# Shaping a minibinder for a DUF4359 protein

Our target is a DUF4359 domain-containing protein from the cyanobacterium Chamaesiphon. The site is largely hydrophobic, and spans its N-terminal helix, a nearby loop and the adjoining strands.

Here is the target: MARWQIALLGIFALCGLALTNPDRAAYETYAVEQIGNLARDQCDRDPGGLGVLVQGPCRVAVAAYLPQLRPLLSATTSRQNLFLFSIYRSDISVPSVNFNTRIESIGIFNRFFTYKAP

And here is our starting binder, 70 residues in three helices: DDEFEEEEREFLEDLSEVLEEMEEEGITPRAAIRLQLRILEFLKRVAEEDDEEEAAAIFQAFIDFLRENA

Folding the sequences together gives this model.
């Protein structure tokens, strides 16, 4: 295999990674789902932890606040763009239900992988 | 020719190691940075060997950026 064919493979790989470096809007969609999952898990472990008394009403509260998360994520998320992938850091606080969480995710391969969460 | 084959082999082995790390330990910023560095270091060497100093400098700048911001 010629040297330039391998170099082209390397360049192709860089371009592929750059083209699959997901943007902030994609992250916000992913993060709403992830935070919703975390909040529902919290409801299952501690129904009163989100300012409600039982598991059922806790999950209802989560569902009621999920549509409000996206504007909040827009305001509280930082993106560290490293060209071929990105690191997203979100620090979410919802005082009305005493919910605080901090998540860090990598955006790579048109996907997101959360590597640090409560 | 032998130099090319060794460099190609090393590059492919380095990529395989990083991809195996990602599969076993998960996709983390550390693994992603290593993947980028391996590709950039290979392309920089190829550019240097082809006397493409401007291209090599560009690749080195990206390498420096990643090491500073990782």
């Amino acid at each position: 295999m010629a040297r330039w064919q391998i170099a082209l493979l390397g360049i192709f790989a860089l371009c592929g990674l750059a083209l699959t470096n997901p943007d902030r809007a994609a992250y916000e969609t992913y993060a709403v789902e992830q935070i919703g999952n975390l909040a529902r898990d919290q409801c299952d472990r501690d129904p009163g932890g989100l300012g409600v008394l039982v598991q059922g009403p806790c999950r209802v509260a989560v569902a009621a606040y999920l549509p409000q998360l996206r504007p909040l994520l827009s305001a509280t998320t930082s993106r560290q763009n490293l060209f071929l992938f990105s690191i997203y850091r979100s620090d979410i606080s919802v005082p009305s239900v005493n919910f605080n969480t901090r998540i860090e995710s990598i955006g790579i391969f048109n996907r997101f992988f959360t590597y640090k969460a409560p | 020719d032998d130099e090319f084959e060794e460099e190609e082999r090393e590059f492919l082995e380095d990529l395989s190691e990083v991809l195996e790390e990602m599969e076993e330990e998960g996709i983390t910023p550390r693994a992603a940075i290593r993947l980028q560095l391996r590709i950039l270091e290979f392309l920089k060497r190829v550019a240097e060997e082809d006397d493409e100093e401007e291209a090599a400098a560009i690749f080195q700048a990206f390498i420096d950026f990643l090491r500073e911001n990782a």

Every structure you will meet is predicted, and every outcome comes from comparing computed interfaces, with nothing measured. At each step, a script edits several binder residues in the best design so far.

## The N-terminal helix and the nearby loop

We begin with Gln36 to Met, Leu43 to Phe, Glu49 to Asp and Ala55 to Phe. This variant shows essentially unchanged predicted binding. The binder shifts: Phe55 finds the target's Ala7, Leu8 and Ile11, and Met36 reaches its Ile108. But Asp49 loses the salt bridge to target Arg3, and position 43 gives up the target's Ala7, Ile11 and Leu14 for Ile6. Gains and losses may cancel, and we keep the starting design.

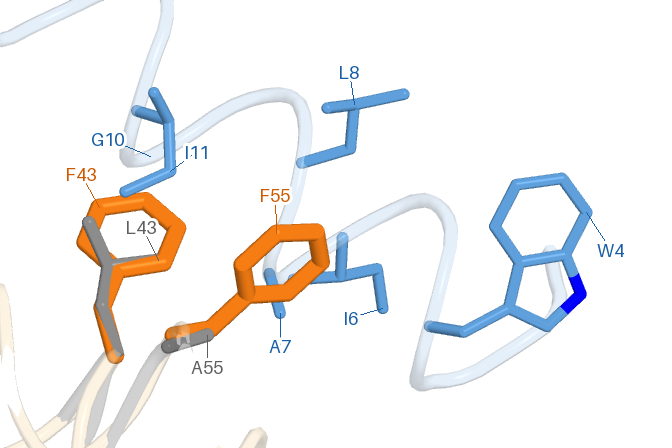
Leu43 to Phe and Ala55 to Phe near target Ile6, Ala7 and Ile11, with the old binder laid onto the new pose, old side chains gray, new ones orange and target residues blue. Only one of the repeated predictions is pictured each time, with dashes for its possible hydrogen bonds; only those that persist from model to model count as bonds in the text.

Step two is Gln36 to Tyr, Leu40 to Ile and Asp50 to Arg. The computed call: worse. The variant has no reliable placement, so we can reason only from the old contacts. Asp50 pairs with target Arg3, and an arginine there would probably repel it.

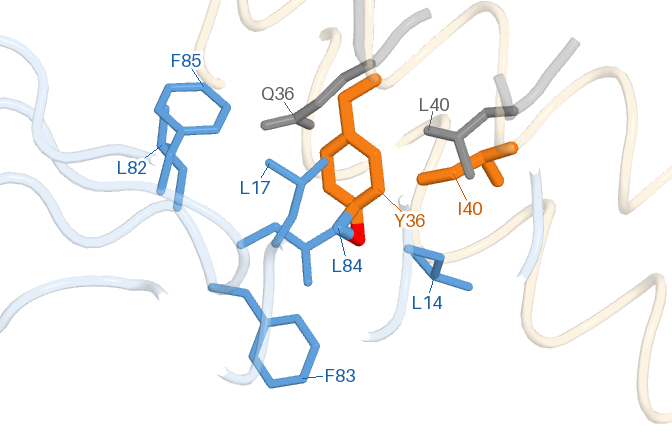
Gln36 to Tyr and Leu40 to Ile, with target Leu14, Leu84 and Phe85.

According to the prediction, Phe4 to Arg, Phe11 to Leu, Ile39 to Arg and Phe65 to Ile together make the binder worse at holding the target. Its position becomes uncertain. Ile39 lies against the target's Gly10 and Leu14, a nonpolar patch where burying a charge is likely to be costly.

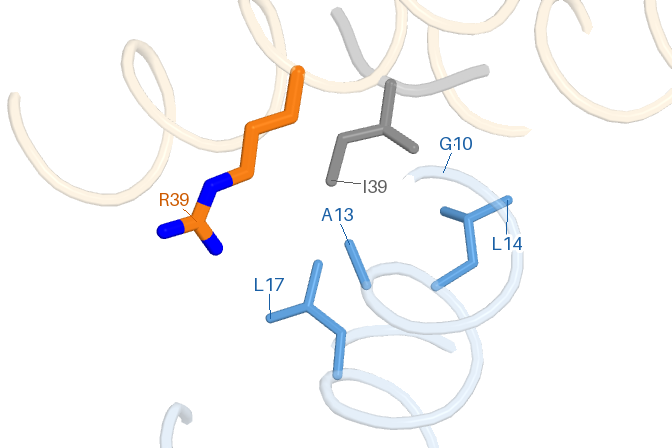
Ile39 to Arg, with target Gly10, Ala13, Leu14 and Leu17.

A note on Phe4 to Leu, Phe11 to Asn, Glu49 to Gln and Phe62 to Ala: predicted binding goes down. No convincing complex emerges. The original rings cover the target's Arg3, Ile6 and Phe83, and Glu49 pairs with that arginine, so we may be losing both buried surface and charge attraction.

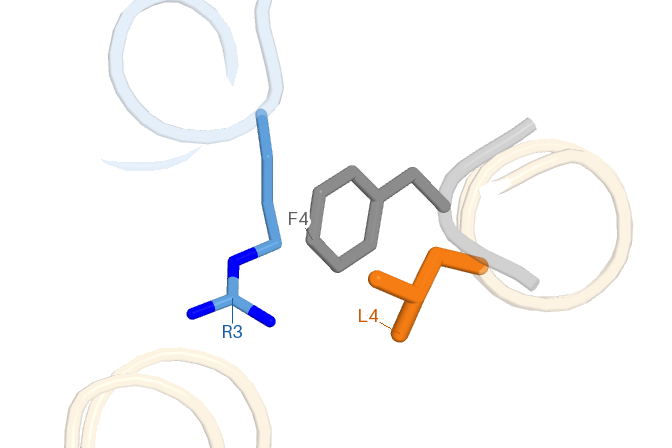
Phe4 to Leu beside target Arg3, with the variant laid onto the earlier pose.

For Thr28 to Ile, Gln36 to Met and Phe42 to Ile, the modelled outcome is a loss of engagement. We cannot trust the new arrangement. In the old one, Phe42 rests on the target's Ile6 and Ala7, which a shorter, branched side chain might struggle to reach.

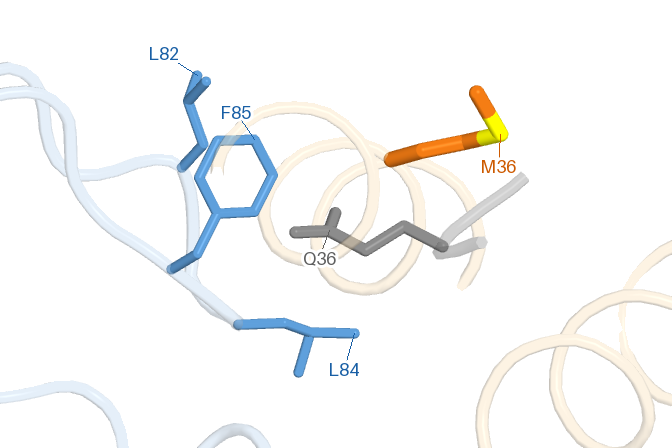
Gln36 to Met near target Leu82, Leu84 and Phe85, with the variant laid onto the earlier pose.

The variant with Phe4 to Tyr, Glu8 to Phe, Leu40 to Ala and Phe62 to Asp shows poorer predicted binding. Its docking is unresolved, but chemistry offers suspects. Phenylalanine's side chain cannot reproduce Glu8's hydrogen bond to the backbone of target Arg3, alanine offers less to target Leu14, and aspartate is an unlikely partner for target Phe83.

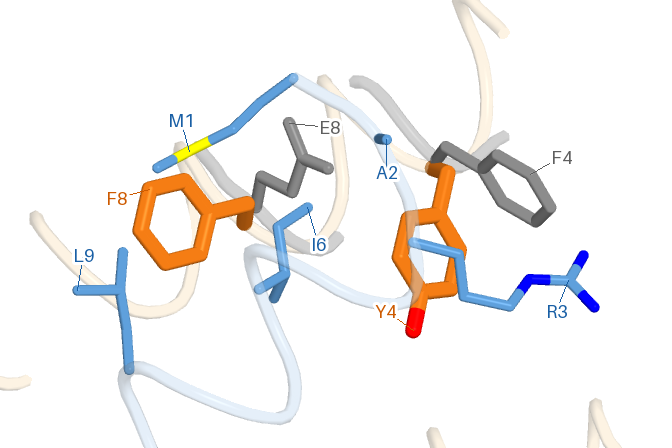
Glu8 to Phe and Phe4 to Tyr, with target Arg3, Ile6 and Leu9.

## The strands and the face of the helix

Now Ile27 to Met, Thr28 to Tyr and Glu49 to Gln. The predicted verdict: worse. There are no dependable new contacts to inspect. Ile27, in a binder loop, sits against the target's Ile106, Phe109 and Phe113. Reshaping that loop could disturb the fit, while Gln49 removes a charge facing target Arg3.

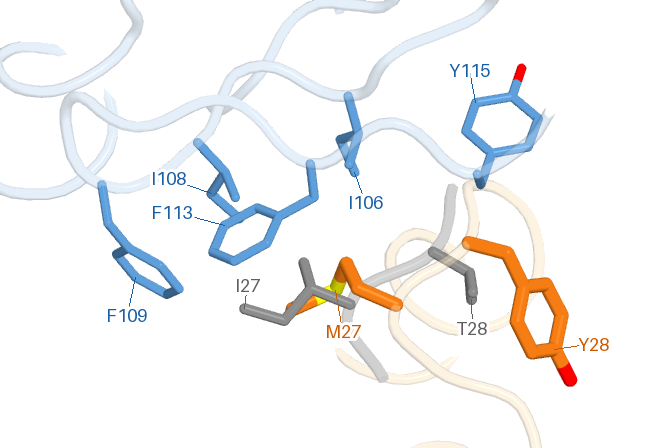
Ile27 to Met and Thr28 to Tyr, with target Ile106, Phe109, Phe113 and Tyr115.

By the prediction, Phe4 to Tyr, Phe42 to Leu and Leu43 to Ala leave the binder worse at holding the target. It finds no clear seat. Phe42 and Leu43, on its second helix, cover the target's Ile6, Ala7, Gly10, Ile11 and Leu14, so trimming both plausibly leaves a gap.

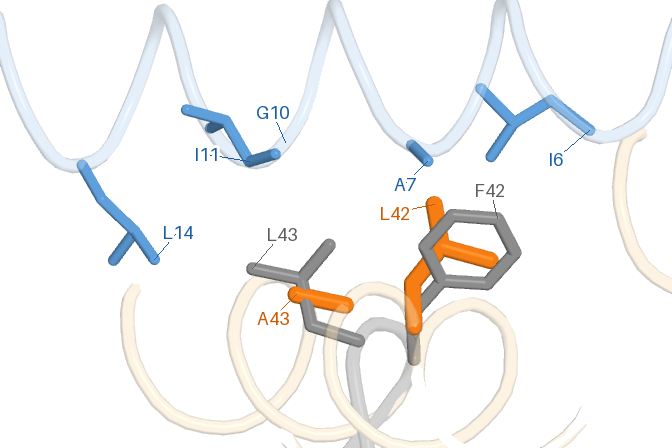
Leu43 to Ala and Phe42 to Leu, with target Ile6, Ala7, Gly10, Ile11 and Leu14.

Next, consider Ala32 to Met, Leu43 to Phe and Leu66 to Tyr: predicted binding goes up sharply. The binder shifts, and Met32 reaches beyond target Phe85 to Ile108. On the third helix, where Leu66 only grazes target Leu82, Tyr66 hydrogen-bonds to that residue's backbone and nestles against it, Leu84 and Phe85. A ring tipped with a hydroxyl seems well suited to an oily loop with an available backbone.

Phe43 covers the target's Ile6 and Gly10, as it does in step one without a net gain. That points toward Met32 and Tyr66, although neither is tested alone. We carry all three edits forward.

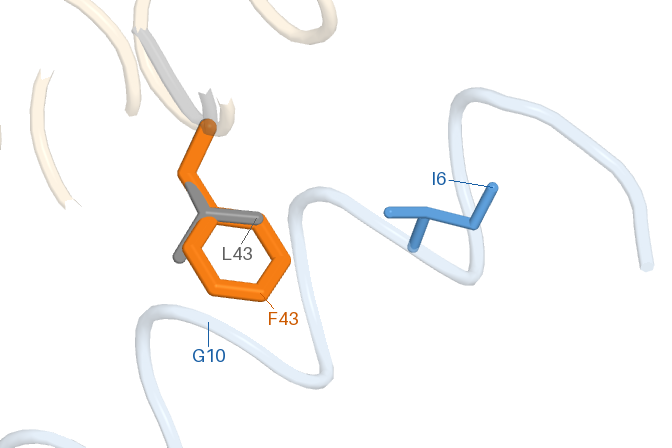
Leu43 to Phe beside target Ile6 and Gly10, with the old binder laid onto the new pose.

## Along the binder's third helix

The computed outcome of Phe43 to Thr, Asp50 to Trp, Phe59 to Met and Phe62 to Val is a large loss against this new best design so far. The complex is poorly defined. Before the edits, Phe59 covers the target's Gly10, Ile11 and Leu14, and Phe62 bridges its Leu14, Phe83 and Leu84. Removing these rings along with Phe43 probably hollows out the interface.

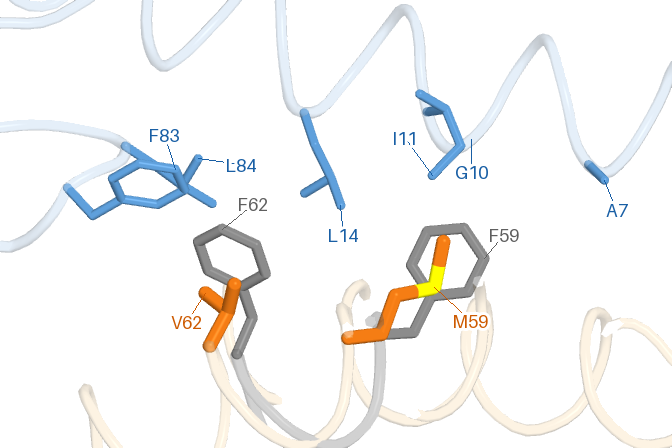
Phe59 to Met and Phe62 to Val, with target Ile11, Leu14, Phe83 and Leu84.

The Glu49 to Ile, Phe65 to Ile and Tyr66 to Ile variant shows much poorer predicted binding. It cannot be placed with confidence. Glu49 hardly meets target Arg3 at this stage, so suspicion falls on the rings around target Leu82, especially as isoleucine cannot supply Tyr66's hydrogen bond.

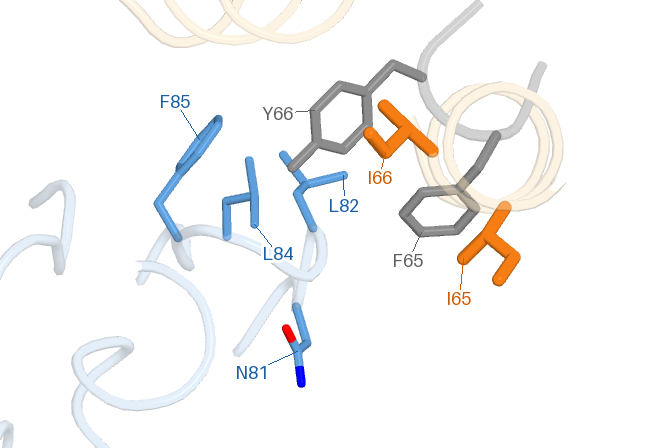
Tyr66 to Ile and Phe65 to Ile, with target Leu82, Leu84 and Phe85.

Then come Gln36 to Met, Asp50 to Glu, Phe59 to Tyr and Phe65 to Leu. The computed call: better. Tyr59 keeps the old ring's contacts and adds hydrogen bonding to the target backbone at Ala7, Gly10 and Ile11, where glycine's lack of a side chain may give it access. The longer Glu50 forms a salt bridge with target Arg3, as does the unedited Glu7.

Met36 keeps target Phe85 and trades Leu84 for Leu17, while Leu65 still touches target Leu82. We cannot divide the credit, and all four edits go forward.

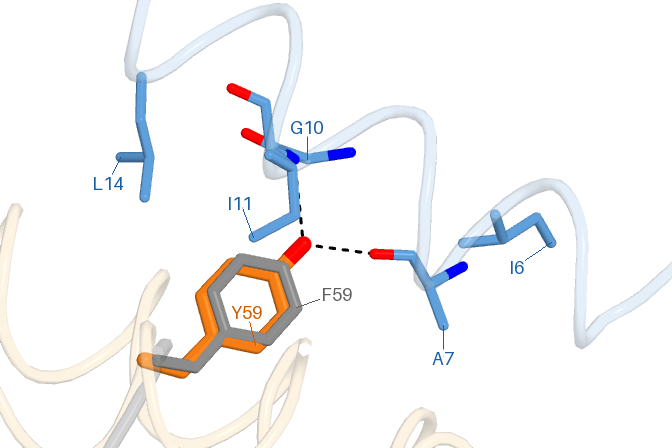
Phe59 to Tyr, with target Ala7, Gly10, Ile11 and Leu14.

## Where the binder's second helix meets the strands

According to the prediction, Glu7 to Tyr, Ile27 to Phe, Pro29 to Ile and Ile33 to Trp make the binder far worse at holding the target. New contacts do appear: Ile29 reaches target Pro118, Trp33 reaches target Phe85, and position 27 moves from the target's Phe113 to Ile106 and Tyr115. But Tyr7 loses the salt bridge, and Met32 and Leu40 let go of the target's Ile108 and Leu14. Perhaps bulk at the edge loosens the middle.

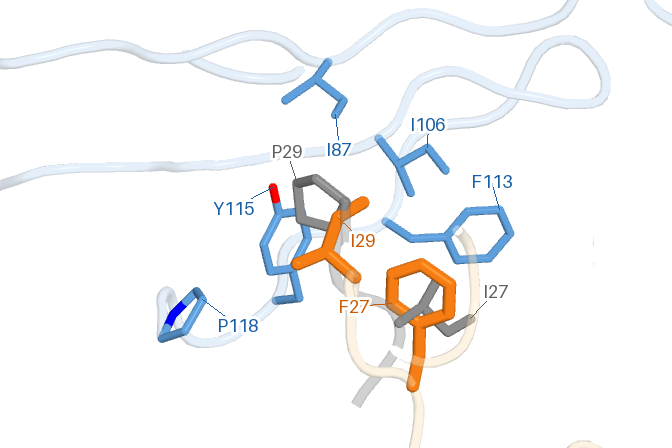
Pro29 to Ile and Ile27 to Phe, with target Ile87, Ile106, Phe113, Tyr115 and Pro118.

A note on Pro29 to Ile, Met36 to Phe, Phe43 to Ser and Tyr59 to Thr: expected binding falls steeply. No trustworthy arrangement appears. Phe43 and Tyr59 both lie over target Gly10, and small polar replacements would probably leave that surface uncovered.

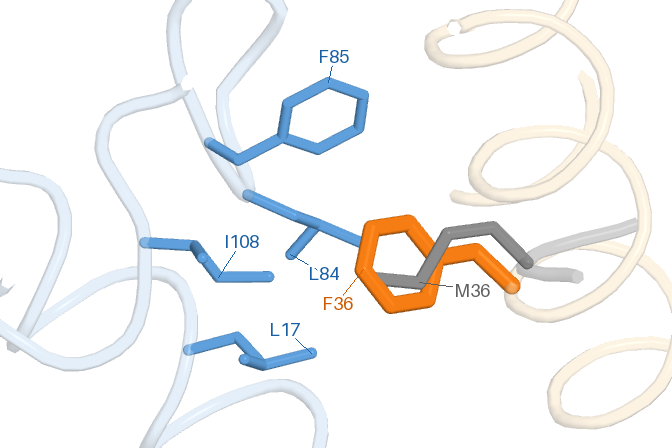
Met36 to Phe, with target Leu17, Leu84, Phe85 and Ile108.

With Pro29 to Phe, Phe43 to Trp, Glu50 to Arg and Phe62 to Ile, the predicted result is a large loss of engagement. The geometry is again uncertain. Compact Pro29 fits against the target's Ile87, Ile106 and Tyr115, where phenylalanine may be crowded, and Arg50 would bring a like charge toward target Arg3.

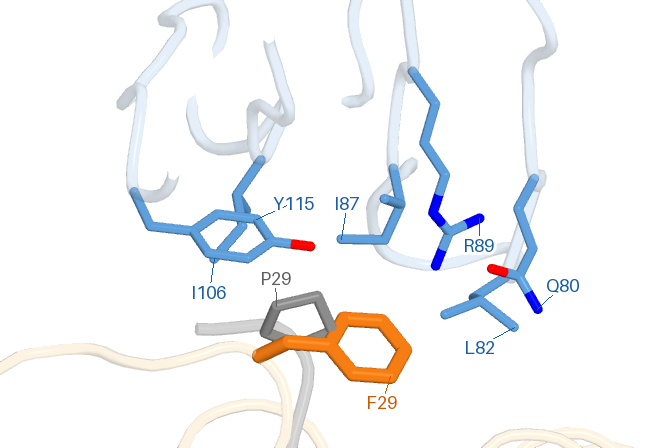
Pro29 to Phe, with target Ile87, Ile106 and Tyr115.

The variant carrying Glu8 to His, Met32 to Glu and Tyr59 to Val shows far poorer modelled binding. Its contacts cannot be read reliably. Met32 sits among the target's Phe85, Ile106 and Ile108, presumably a poor home for a carboxylate, and valine has neither the reach nor the hydroxyl of Tyr59.

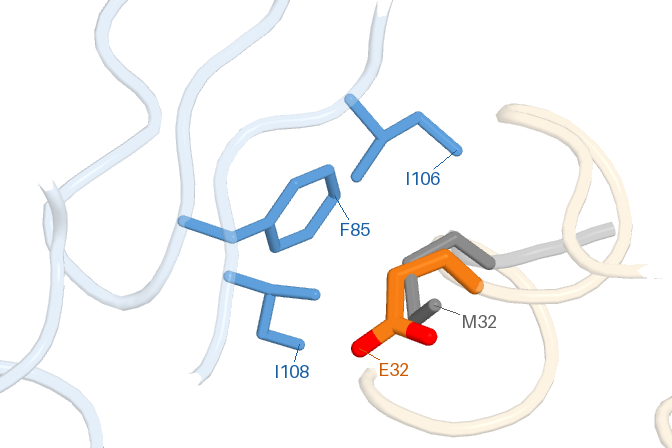
Met32 to Glu, with target Phe85, Ile106 and Ile108.

## The middle of the interface and its rim

Now take Met36 to Gln, Leu40 to Trp and Asn69 to Leu. The predicted verdict: about the same. Trp40 spreads from target Leu14 onto Gly10, Ala13, Leu17 and Leu84. Meanwhile, Gln36 gives up target Leu17, and Leu69 loses the hydrogen bond to target Gln80. The broader packing may simply offset those losses, and we keep none of these edits.

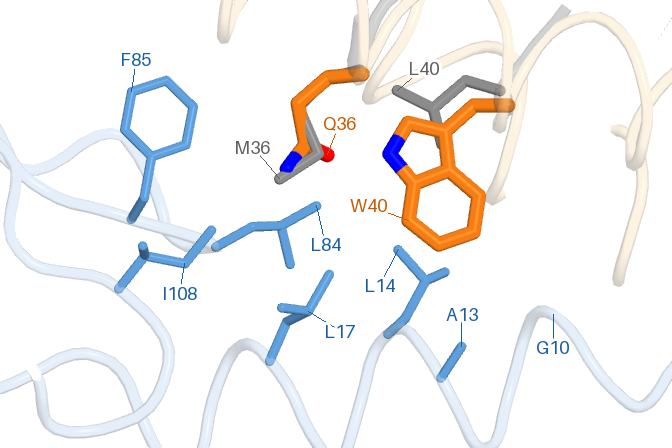
Leu40 to Trp and Met36 to Gln, with target Leu14, Leu17, Leu84 and Phe85.

The prediction says that Ile27 to Gln, Leu40 to Met and Glu50 to Ser weaken the binder's hold. Gln27 leaves target Phe113, and Met40 leaves target Leu14. Ser50 gains a hydrogen bond to the backbone of target Trp4, but positions 7 and 50 both lose their salt bridges to target Arg3, apparently a poor exchange.

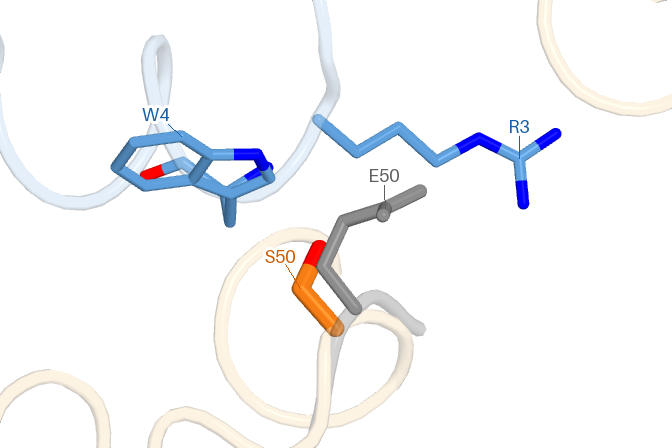
Glu50 to Ser, with target Arg3 and Trp4.

Consider Glu7 to Gln, Met36 to Phe and Tyr66 to Lys: predicted binding drops a long way. The binder has no well-defined position. Gln7 removes a charge beside target Arg3, and Lys66 replaces the ring lying on the target's Leu82, Leu84 and Phe85 with a flexible, charged chain. Either could hurt, as could the stiffer Phe36.

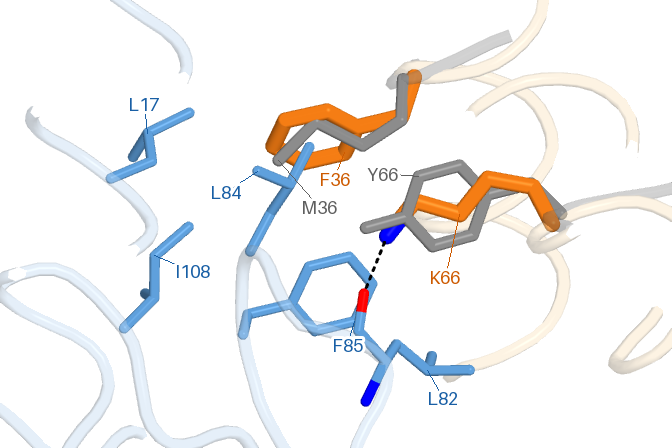
Met36 to Phe and Tyr66 to Lys, with target Leu17, Leu82, Leu84 and Phe85.

## The whole interface

Our best design overall comes from step twelve. It carries Ala32 to Met, Gln36 to Met, Leu43 to Phe, Asp50 to Glu, Phe59 to Tyr, Phe65 to Leu and Leu66 to Tyr. Its interface is confidently modelled, and its predicted binding is far better than the starting design's.

Here is its sequence: DDEFEEEEREFLEDLSEVLEEMEEEGITPRAMIRLMLRILEFFKRVAEEEDEEEAAAIYQAFIDLYRENA

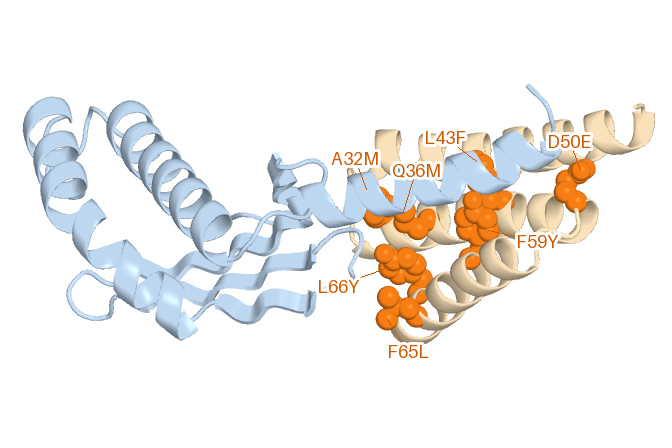
The final complex, with the target pale blue, the binder pale orange and side chains that differ from the start as orange spheres.

So what does this target want? Because the edits come in groups, our answer is an inference. The predictions favor an aromatic centre on the binder: Phe43 and Tyr59 over target Gly10, Phe62 between the target's helix and loop, and Tyr66 on that loop, with both tyrosines hydrogen-bonding to the target backbone.

Around that centre, they favor nonpolar side chains: Ile27, compact Pro29 and flexible Met32 toward the strands, and Leu40 on target Leu14. Binder positions 36 and 65 look more forgiving, accepting Gln or Met and Phe or Leu, respectively. At the rim, they favor acids at binder positions 7, 49 and 50, facing target Arg3.

And they advise against shrinking the central rings, crowding the strands, burying charge in the hydrophobic patches, or answering the target's arginine with another arginine.